Student: I want to learn what makes a binder better against one particular target, a non-heme iron oxygenase ferredoxin subunit from Actinomycetes, the kind of small protein that passes electrons to an oxygenase. The binder is an antibody Fv, and I number each chain sequentially from its first residue.
Target: MTFQVACHESDVEPADVMQVTLDGVDLAIARDSDGSWHALDDQCTHGNVSLSDGDVEDGGIECWKHGSVFDLETGQPRSLPAVAPVAVYSIKVENGSVWVDIDRPLH
Starting design: VH: QVQLQQSGDDLVKPGASVKLSCKASGYDFTLYDIDWIKQRPGQGLEWIGRIWPDDGSTYYNEIFKGKATLTVDISSSTAYIQLSSLSSEDSAVYFCARRMEKGGYLAYWGQGTSVTVSS VL: DIQMTQSPASLSASVGETVTITCRTSGDIGHRLAWYQQKQGKSPQLLVYNIYKLADGVPSRFSGSGSVTQYTLKISSLQPEDFGNYYCQHVTVKSSTFGGGTKVEIK

Predicted starting complex, target first:
């Protein structure tokens, strides 16, 4: 029972993101422009703001408050002012549903 | 039920200062930035600046630096704009606005406050 | 320092006509474009965000399109309540810029 349903495949357009909460963990469920799926902690490590309010482009997500960009695959900040990564979780699409494993962070 | 309630209209003298308020309700005030917008009679919209209530950080349109000062009072869920050294060009309606839950697109607007600068 | 040029500055149209309003930008703004409607004596209202997405409660006769440096708001089958002023907006983390506006008047 490691993977849980986060949303439907149709809930997130390419180059977009939505917030989903699983067992009290707030996640940013992002879909890159190439259609790839990513699950990250929703809390920007630089400030008290949701990453799901931000902008998905070029394999990154831009925090709305200060413009830090985090790599969708690794969670590593690509730009200041953020210096700490965000957690990234395993994600898969099966039977039209998007599944996330919040117990196994990848980075 | 997000609401932004702005202070009443002001008539002020040249050279004075005025402080306008924007009281927020229906959401956690510390989670969303507030934008301020100026509109002179019969003219378009001018963005003044943005303030984040949680830490007071601000971004200003360059032409309003030295004219406008944005502040917040978290305990009253109120944002303020202070306009200094008023002249006739400051006569306008001033709006506060809050973004939707994505980007900086302004979904919620106050009713506006009219400032008239006259002798 | 993106400049926004909105055209036409004004137009006259009859109920039932289709009108288009154009916003040109001095550089590529990605998807960070919105449209607002403002009726006489009222606050602006968000119509369209992310170029083409309708804000809540906005009728489907409004549509947005465009890319790179040219963006269009289309009003199909103009209604009496659609007369007023329209503004495009480019928004970033640190700044915001409105177009000069387009007044839509009854013919």
């Amino acid at each position: 029972m490691t993977f849980q349903v986060a949303c439907h495949e149709s809930d997130v357009e390419p180059a977009d993101v939505m917030q989903v909460t699983l067992d009290g963990v707030d996640l940013a469920i992002a879909r890159d422009s190439d259609g790839s799926w990513h699950a990250l902690d929703d809390q920007c490590t630089h400030g008290n703001v949701s990453l799901s309010d931000g902008d998905v482009e070029d394999g990154g997500i831009e925090c709305w408050k200060h413009g830090s960009v985090f790599d969708l695959e690794t969670g590593q900040p690509r730009s200041l002012p953020a210096v700490a990564p965000v957690a990234v979780y395993s994600i898969k699409v099966e039977n039209g549903s998007v599944w996330v494993d919040i117990d196994r962070p990848l980075h | 039920q997000v609401q932004l309630q702005q202070s009443g209209d002001d008539l002020v003298k040249p050279g004075a200062s005025v402080k306008l308020s924007c009281k927020a309700s229906g959401y956690d005030f510390t989670l969303y930035d507030i934008d301020w917008i100026k509109q002179r009679p019969g003219q378009g919209l001018e963005w003044i600046g943005r303030i984040w209530p949680d830490d007071g950080s601000t971004y200003y349109n360059e032409i309003f630096k030295g004219k406008a000062t944005l502040t917040v009072d978290i305990s009253s869920s109120t944002a303020y704009i202070q306009l200094s050294s008023l002249s006739s060009e400051d006569s306008a309606v001033y709006f506060c606005a809050r973004r939707m839950e994505k980007g900086g697109y302004l979904a919620y607007w106050g009713q506006g406050t009219s400032v008239t600068v006259s002798s | 320092d993106i400049q926004m040029t909105q055209s036409p500055a004004s137009l006259s149209a009859s109920v039932g006509e289709t009108v288009t309003i154009t916003c040109r930008t001095s550089g590529d703004i990605g998807h960070r474009l919105a449209w607002y409607q403002q009726k006489q004596g009222k606050s602006p209202q968000l119509l369209v965000y992310n170029i083409y997405k309708l804000a809540d409660g906005v009728p489907s006769r409004f549509s947005g399109s465009g890319s790179v440096t040219q963006y269009t708001l289309k009003i199909s089958s103009l209604q009496p309540e659609d007369f007023g002023n329209y503004y495009c907006q480019h928004v970033t983390v640190k700044s915001s810029t409105f177009g000069g506006g387009t007044k839509v008047e009854i013919k």
How does the starting design sit?

Tutor: Target W64 is at the centre. VH R50 and W52, VH R99, and VL V91 and V93 all pack against it, and VH D33 hydrogen-bonds to it. Around that centre are charges. VH D54 and D55 form salt bridges with target K65, while VH Y59 hydrogen-bonds to K65's backbone. VH R99 pairs with target D53, VH K102 and VL K53 with target D16, and VL R32 with target D55 and E62. VH G103 adds a backbone-to-backbone hydrogen bond with D53. Keep in mind that the structures are modelled, and every shift in binding is a prediction, not a measurement.

Student: Take a mutant with two VH substitutions, D54S in the second loop and K102T in the third. D54 pairs with target K65. K102 pairs with target D16 and reaches the backbone of target V17. What happens?

Tutor: A large predicted loss, so the starting design remains the best design so far. The mutant has no reliably modelled pose, so its new contacts can't be read. Both substitutions swap a charged side chain for a small neutral one, which probably costs salt bridges, but the pair can't tell us which matters more.

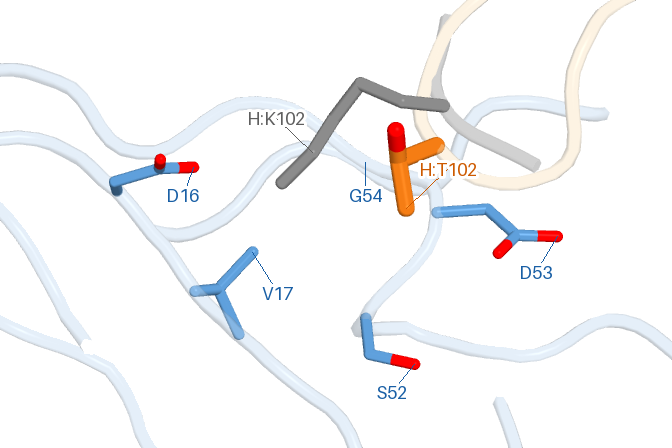
VH K102T laid onto the earlier design's pose, with the old side chain gray, the new one orange, and target D16, V17, S52, D53 and G54 blue. Throughout, dashed lines are the polar contacts of just the one model drawn; some don't hold up in repeat predictions, and the text doesn't count them.

Student: Then try K102 alone. In VH K102Y, tyrosine replaces the lysine that holds D16 and the V17 backbone.

Tutor: Again the predicted loss is large, and K102 stays. The placement is too uncertain to say what Y102 touches. Tyrosine is large and can hydrogen-bond, but it carries no positive charge for D16, a likely part of the problem.

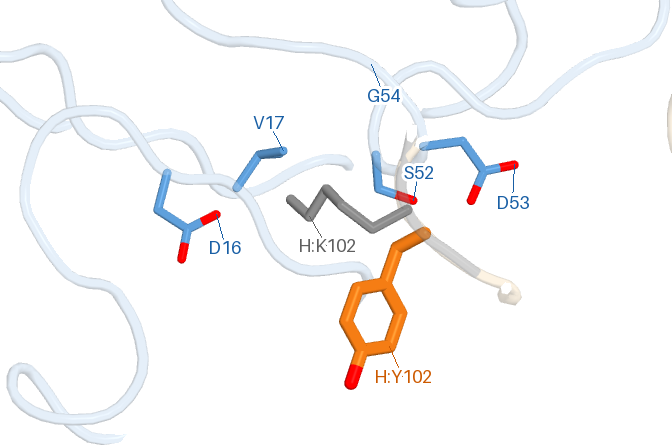
VH K102Y, shown with target D16, V17, S52, D53 and G54.

Student: What about VH R99L, also in the third loop? R99 packs on target D53 and W64 and forms a salt bridge with D53.

Tutor: This mutant takes a large predicted loss too, and R99 is kept. No trustworthy pose comes with it. Leucine could still offer greasy contact, but it can't answer D53's negative charge, which probably hurts.

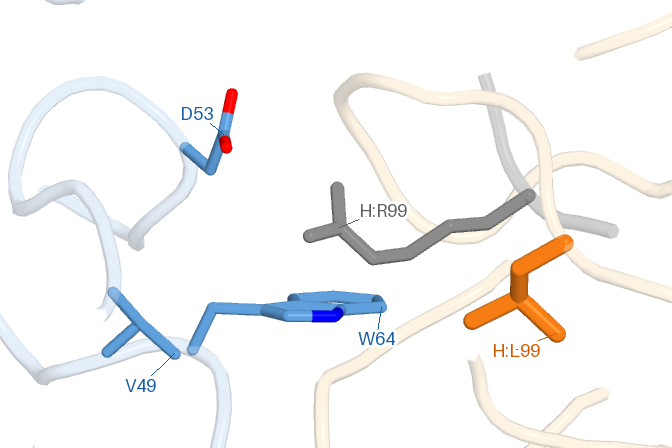
VH R99L, shown with target V49, D53 and W64.

Student: Next is VH Y59I, in the second loop. Y59 hydrogen-bonds to the backbone of target K65.

Tutor: There is a predicted loss here, clear but smaller than the earlier ones, so Y59 stays. I59 settles on nothing in the target. Nearby, W52 loses its packing on target V49 and W64, while S57 gains a hydrogen bond to H66 and K102 gains packing on V17. Isoleucine's side chain can't hydrogen-bond, which likely explains part of the drop.

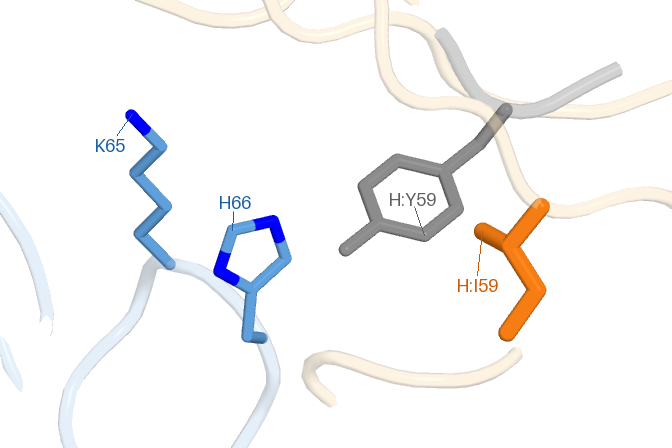
VH Y59I, shown with target K65 and H66.

Student: Now two VH substitutions together: D55S, removing a partner of target K65, and R99K, changing the residue that packs on W64 and pairs with D53.

Tutor: A large predicted loss, and neither is carried forward. The pose is unreliable, so the contacts give no account of it. D55S removes a negative charge that faced K65. R99K keeps its positive charge, so charge alone wouldn't condemn it, and the pair leaves its own effect unknown.

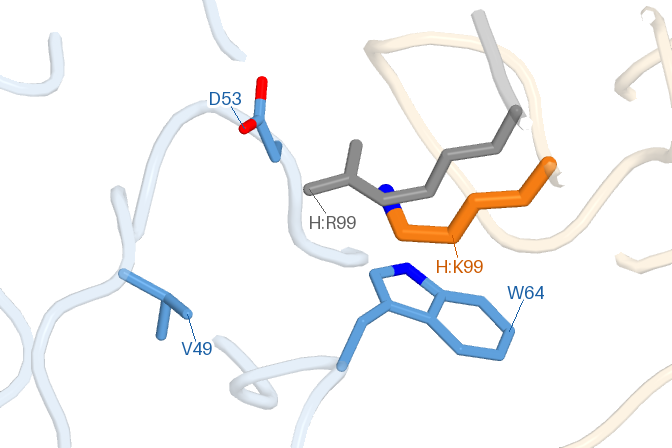
VH R99K, shown with target V49, D53 and W64.

Student: Consider VH S57E, in the second loop. S57 only grazes target K65 and H66.

Tutor: That brings a predicted gain, and the S57E mutant becomes the best design so far. E57 now hydrogen-bonds to H66. Glutamate is longer than serine and negatively charged, which probably suits a spot beside a histidine and a lysine. Elsewhere, K102 trades the V17 backbone for that of G54, and VL V93 loses its packing on G67.

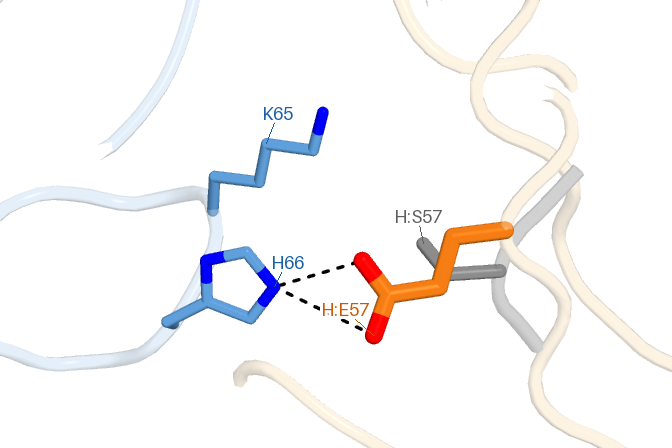
VH S57E, shown with target K65 and H66.

Student: Building on that, combine VH Y32L in the first heavy loop with VL H31N in the first light loop. Y32 lightly touches target D53. H31 packs on target D55 and hydrogen-bonds to it.

Tutor: A large predicted loss, so both original residues stay. L32 holds no lasting contact, and N31 merely skims A15 and D55. Asparagine is polar but smaller than histidine, so lost reach may contribute. With two substitutions at once, the blame can't be divided.

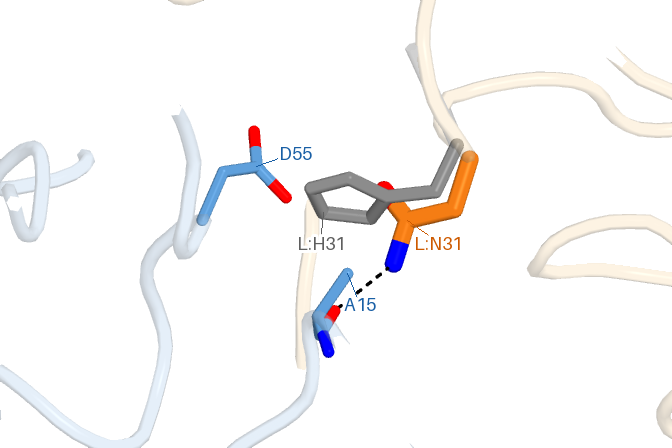
VL H31N, with the old binder laid onto the new pose, shown with target A15 and D55.

Student: What if VH D55, which pairs with target K65, becomes phenylalanine: D55F?

Tutor: It gives a predicted loss, though not among the largest, and D55 is retained. F55 finds no stable partner on the target. An aromatic ring can't replace the negative charge that faced K65, the likeliest reason for the drop.

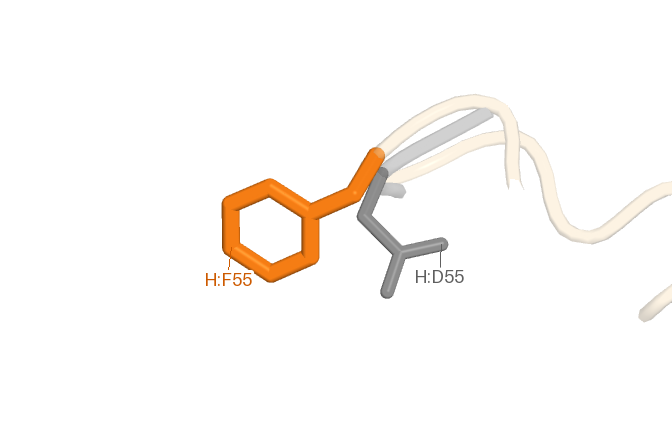
VH D55F, with the old binder laid onto the new pose and no target residue close enough to be drawn.

Student: Try a charge reversal in the third heavy loop, VH E101K. E101 lies lightly against target S52 and D53.

Tutor: Here we see a predicted gain, and this mutant, which keeps E57, is now the best design so far. K101 forms a salt bridge with D53, hydrogen-bonds to S52 and packs on Q19. The old glutamate shared D53's negative charge, whereas lysine opposes it, so the reversal probably helps.

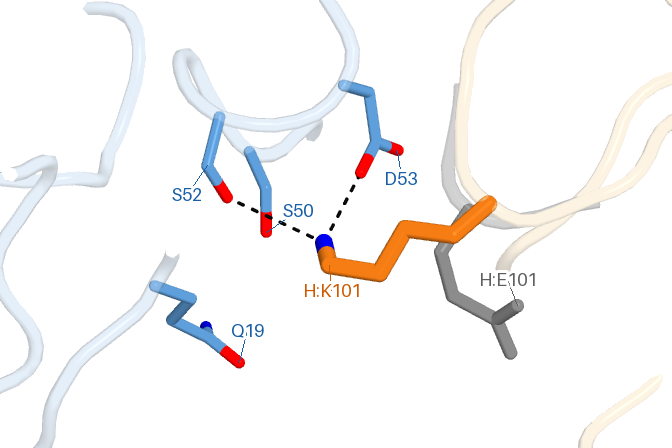
VH E101K, shown with target Q19, S50, S52 and D53.

Student: VH D33T, in the first loop, changes the residue that hydrogen-bonds to target W64. Does threonine serve as well?

Tutor: No: the predicted loss is large, and D33 stays. T33 makes only slight contact with W64, and the hydrogen bond is gone. Threonine is polar but shorter and uncharged, which may be why it falls short. K101 also loses its hydrogen bond to S52.

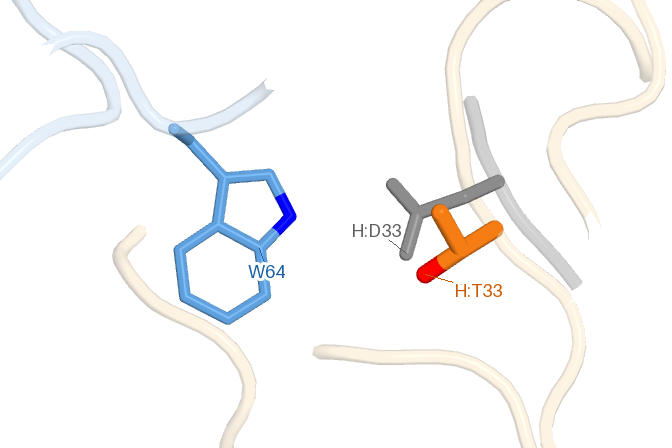
VH D33T, shown with target W64.

Student: Back to VH K102, this time K102H. In the best design so far, K102 pairs with target D16 and hydrogen-bonds to the backbones of V17, S52 and G54.

Tutor: A predicted loss, less severe than with tyrosine, and the lysine stays. H102 keeps only the link to S52's backbone. Histidine is shorter than lysine and often uncharged, so it is probably a poor partner for D16. K101 also loses its contacts with S52 and D53.

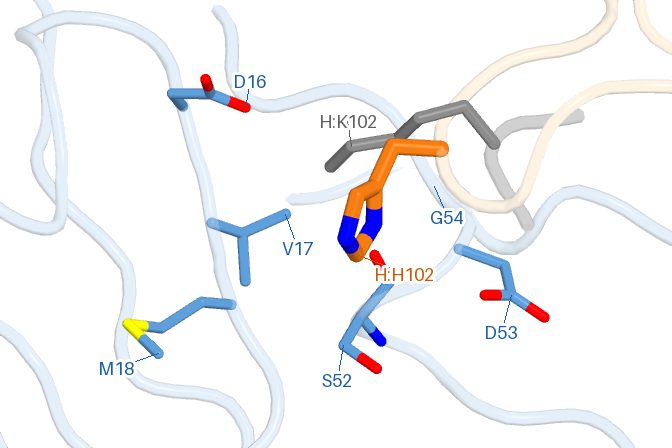
VH K102H, shown with target D16, V17, M18, S52, D53 and G54.

Student: Now pair VH K102M with VL N50K, in the second light loop. K102 has the contacts you just listed, and N50 has no settled contact.

Tutor: The pair yields a predicted gain, and both substitutions enter the best design so far. M102 only brushes D16, D53 and G54, but VL K50 forms a salt bridge with D16 and hydrogen-bonds to the backbone of A15. A plausible reading is that K50 takes over the positive charge that K102 supplied. Neither was tried alone on this design, so the credit stays shared.

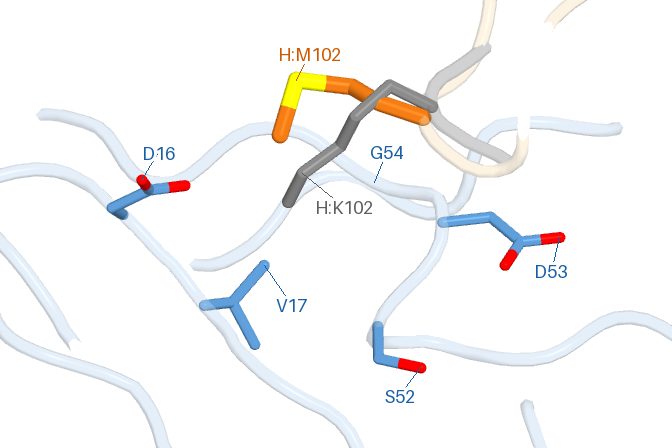
VH K102M, shown with target D16, V17, S52, D53 and G54.

Student: Next, VH D54R with VL H31L. D54 pairs with target K65, and H31 now makes only light contact with target A15, V56 and E57.

Tutor: A large predicted loss, and both are dropped. R54 just grazes N48, and L31 just grazes A15. Arginine puts a positive charge where one faced K65 with a negative, so repulsion is a fair suspicion, though H31L may share the blame.

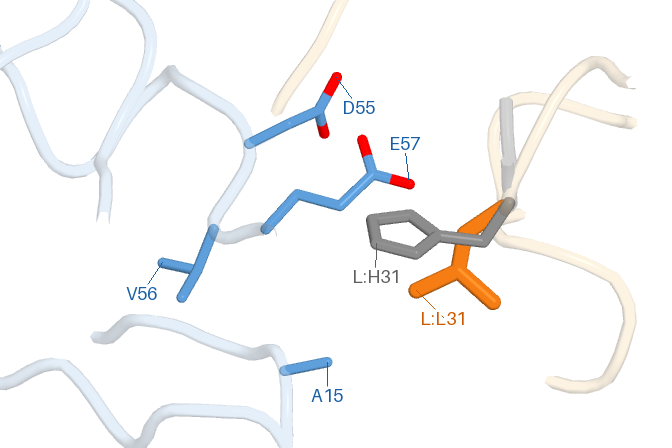
VL H31L, shown with target A15, D55, V56 and E57.

Student: VH G103V adds a side chain to the glycine whose backbone hydrogen-bonds to the backbone of target D53. Is there room?

Tutor: The prediction is a large loss, so the glycine remains. Oddly, V103 keeps that hydrogen bond and even gains packing on G54 and W64. The contacts don't explain the result; valine's added bulk may strain the loop, but that is a guess.

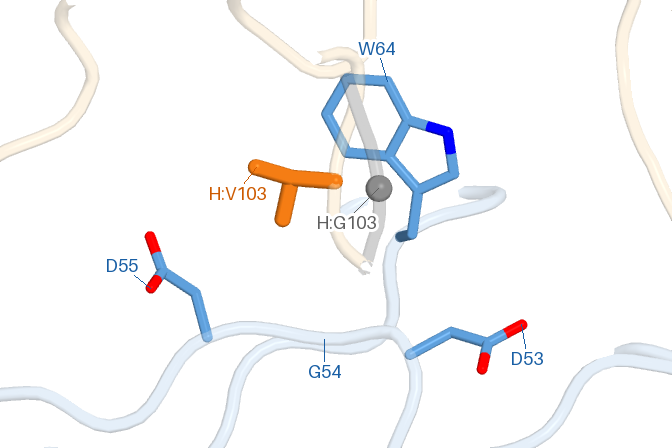
VH G103V, shown with target D53, G54, D55 and W64.

Student: Last, VL T92H, in the third light loop, where T92 lightly touches target W64.

Tutor: No real predicted change, so T92 is kept. H92 touches W64 just as lightly, which fits a position that contributes little either way.

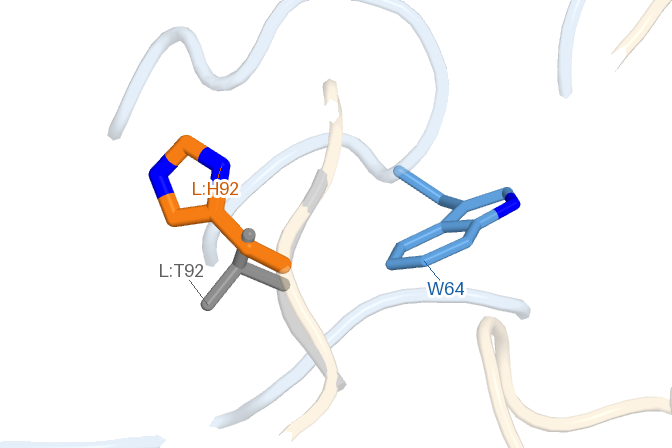
VL T92H, shown with target W64.

Student: So where does that leave us?

Tutor: The overall best carries VH S57E, E101K and K102M with VL N50K, a large predicted gain over the start.
Final design: VH: QVQLQQSGDDLVKPGASVKLSCKASGYDFTLYDIDWIKQRPGQGLEWIGRIWPDDGETYYNEIFKGKATLTVDISSSTAYIQLSSLSSEDSAVYFCARRMKMGGYLAYWGQGTSVTVSS VL: DIQMTQSPASLSASVGETVTITCRTSGDIGHRLAWYQQKQGKSPQLLVYKIYKLADGVPSRFSGSGSVTQYTLKISSLQPEDFGNYYCQHVTVKSSTFGGGTKVEIK

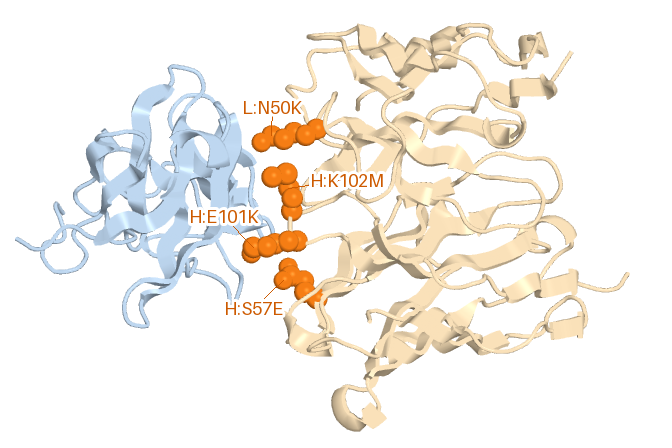
The whole final complex, with the target pale blue, the binder pale orange, and the side chains that differ from the start as orange spheres.

Student: What does this target want from a binder?

Tutor: The predictions favor matching its charges around a well-packed W64. Near K65 and H66, they favor acids at VH 54, 55 and 57, with Y59 kept for its hydrogen bond. The case for D55 is firmer than for D54, which was only changed alongside other residues. Facing D53, they favor arginine at VH 99 and lysine at 101; leucine at 99 fares badly, and lysine there remains unsettled. D16 seems to want a lysine, from VH 102 or perhaps VL 50, since methionine at 102 was favored only alongside K50. At W64, keep VH D33. VH R50 and W52 and VL V91 and V93 pack there too, but they were never varied, so their value is inferred from contacts alone. The same holds for VL R32 and K53, which pair with the target's acids. Avoid neutral or like-charged replacements at the salt bridges, and avoid valine at VH 103. VL 92 looks free to vary, at least between threonine and histidine.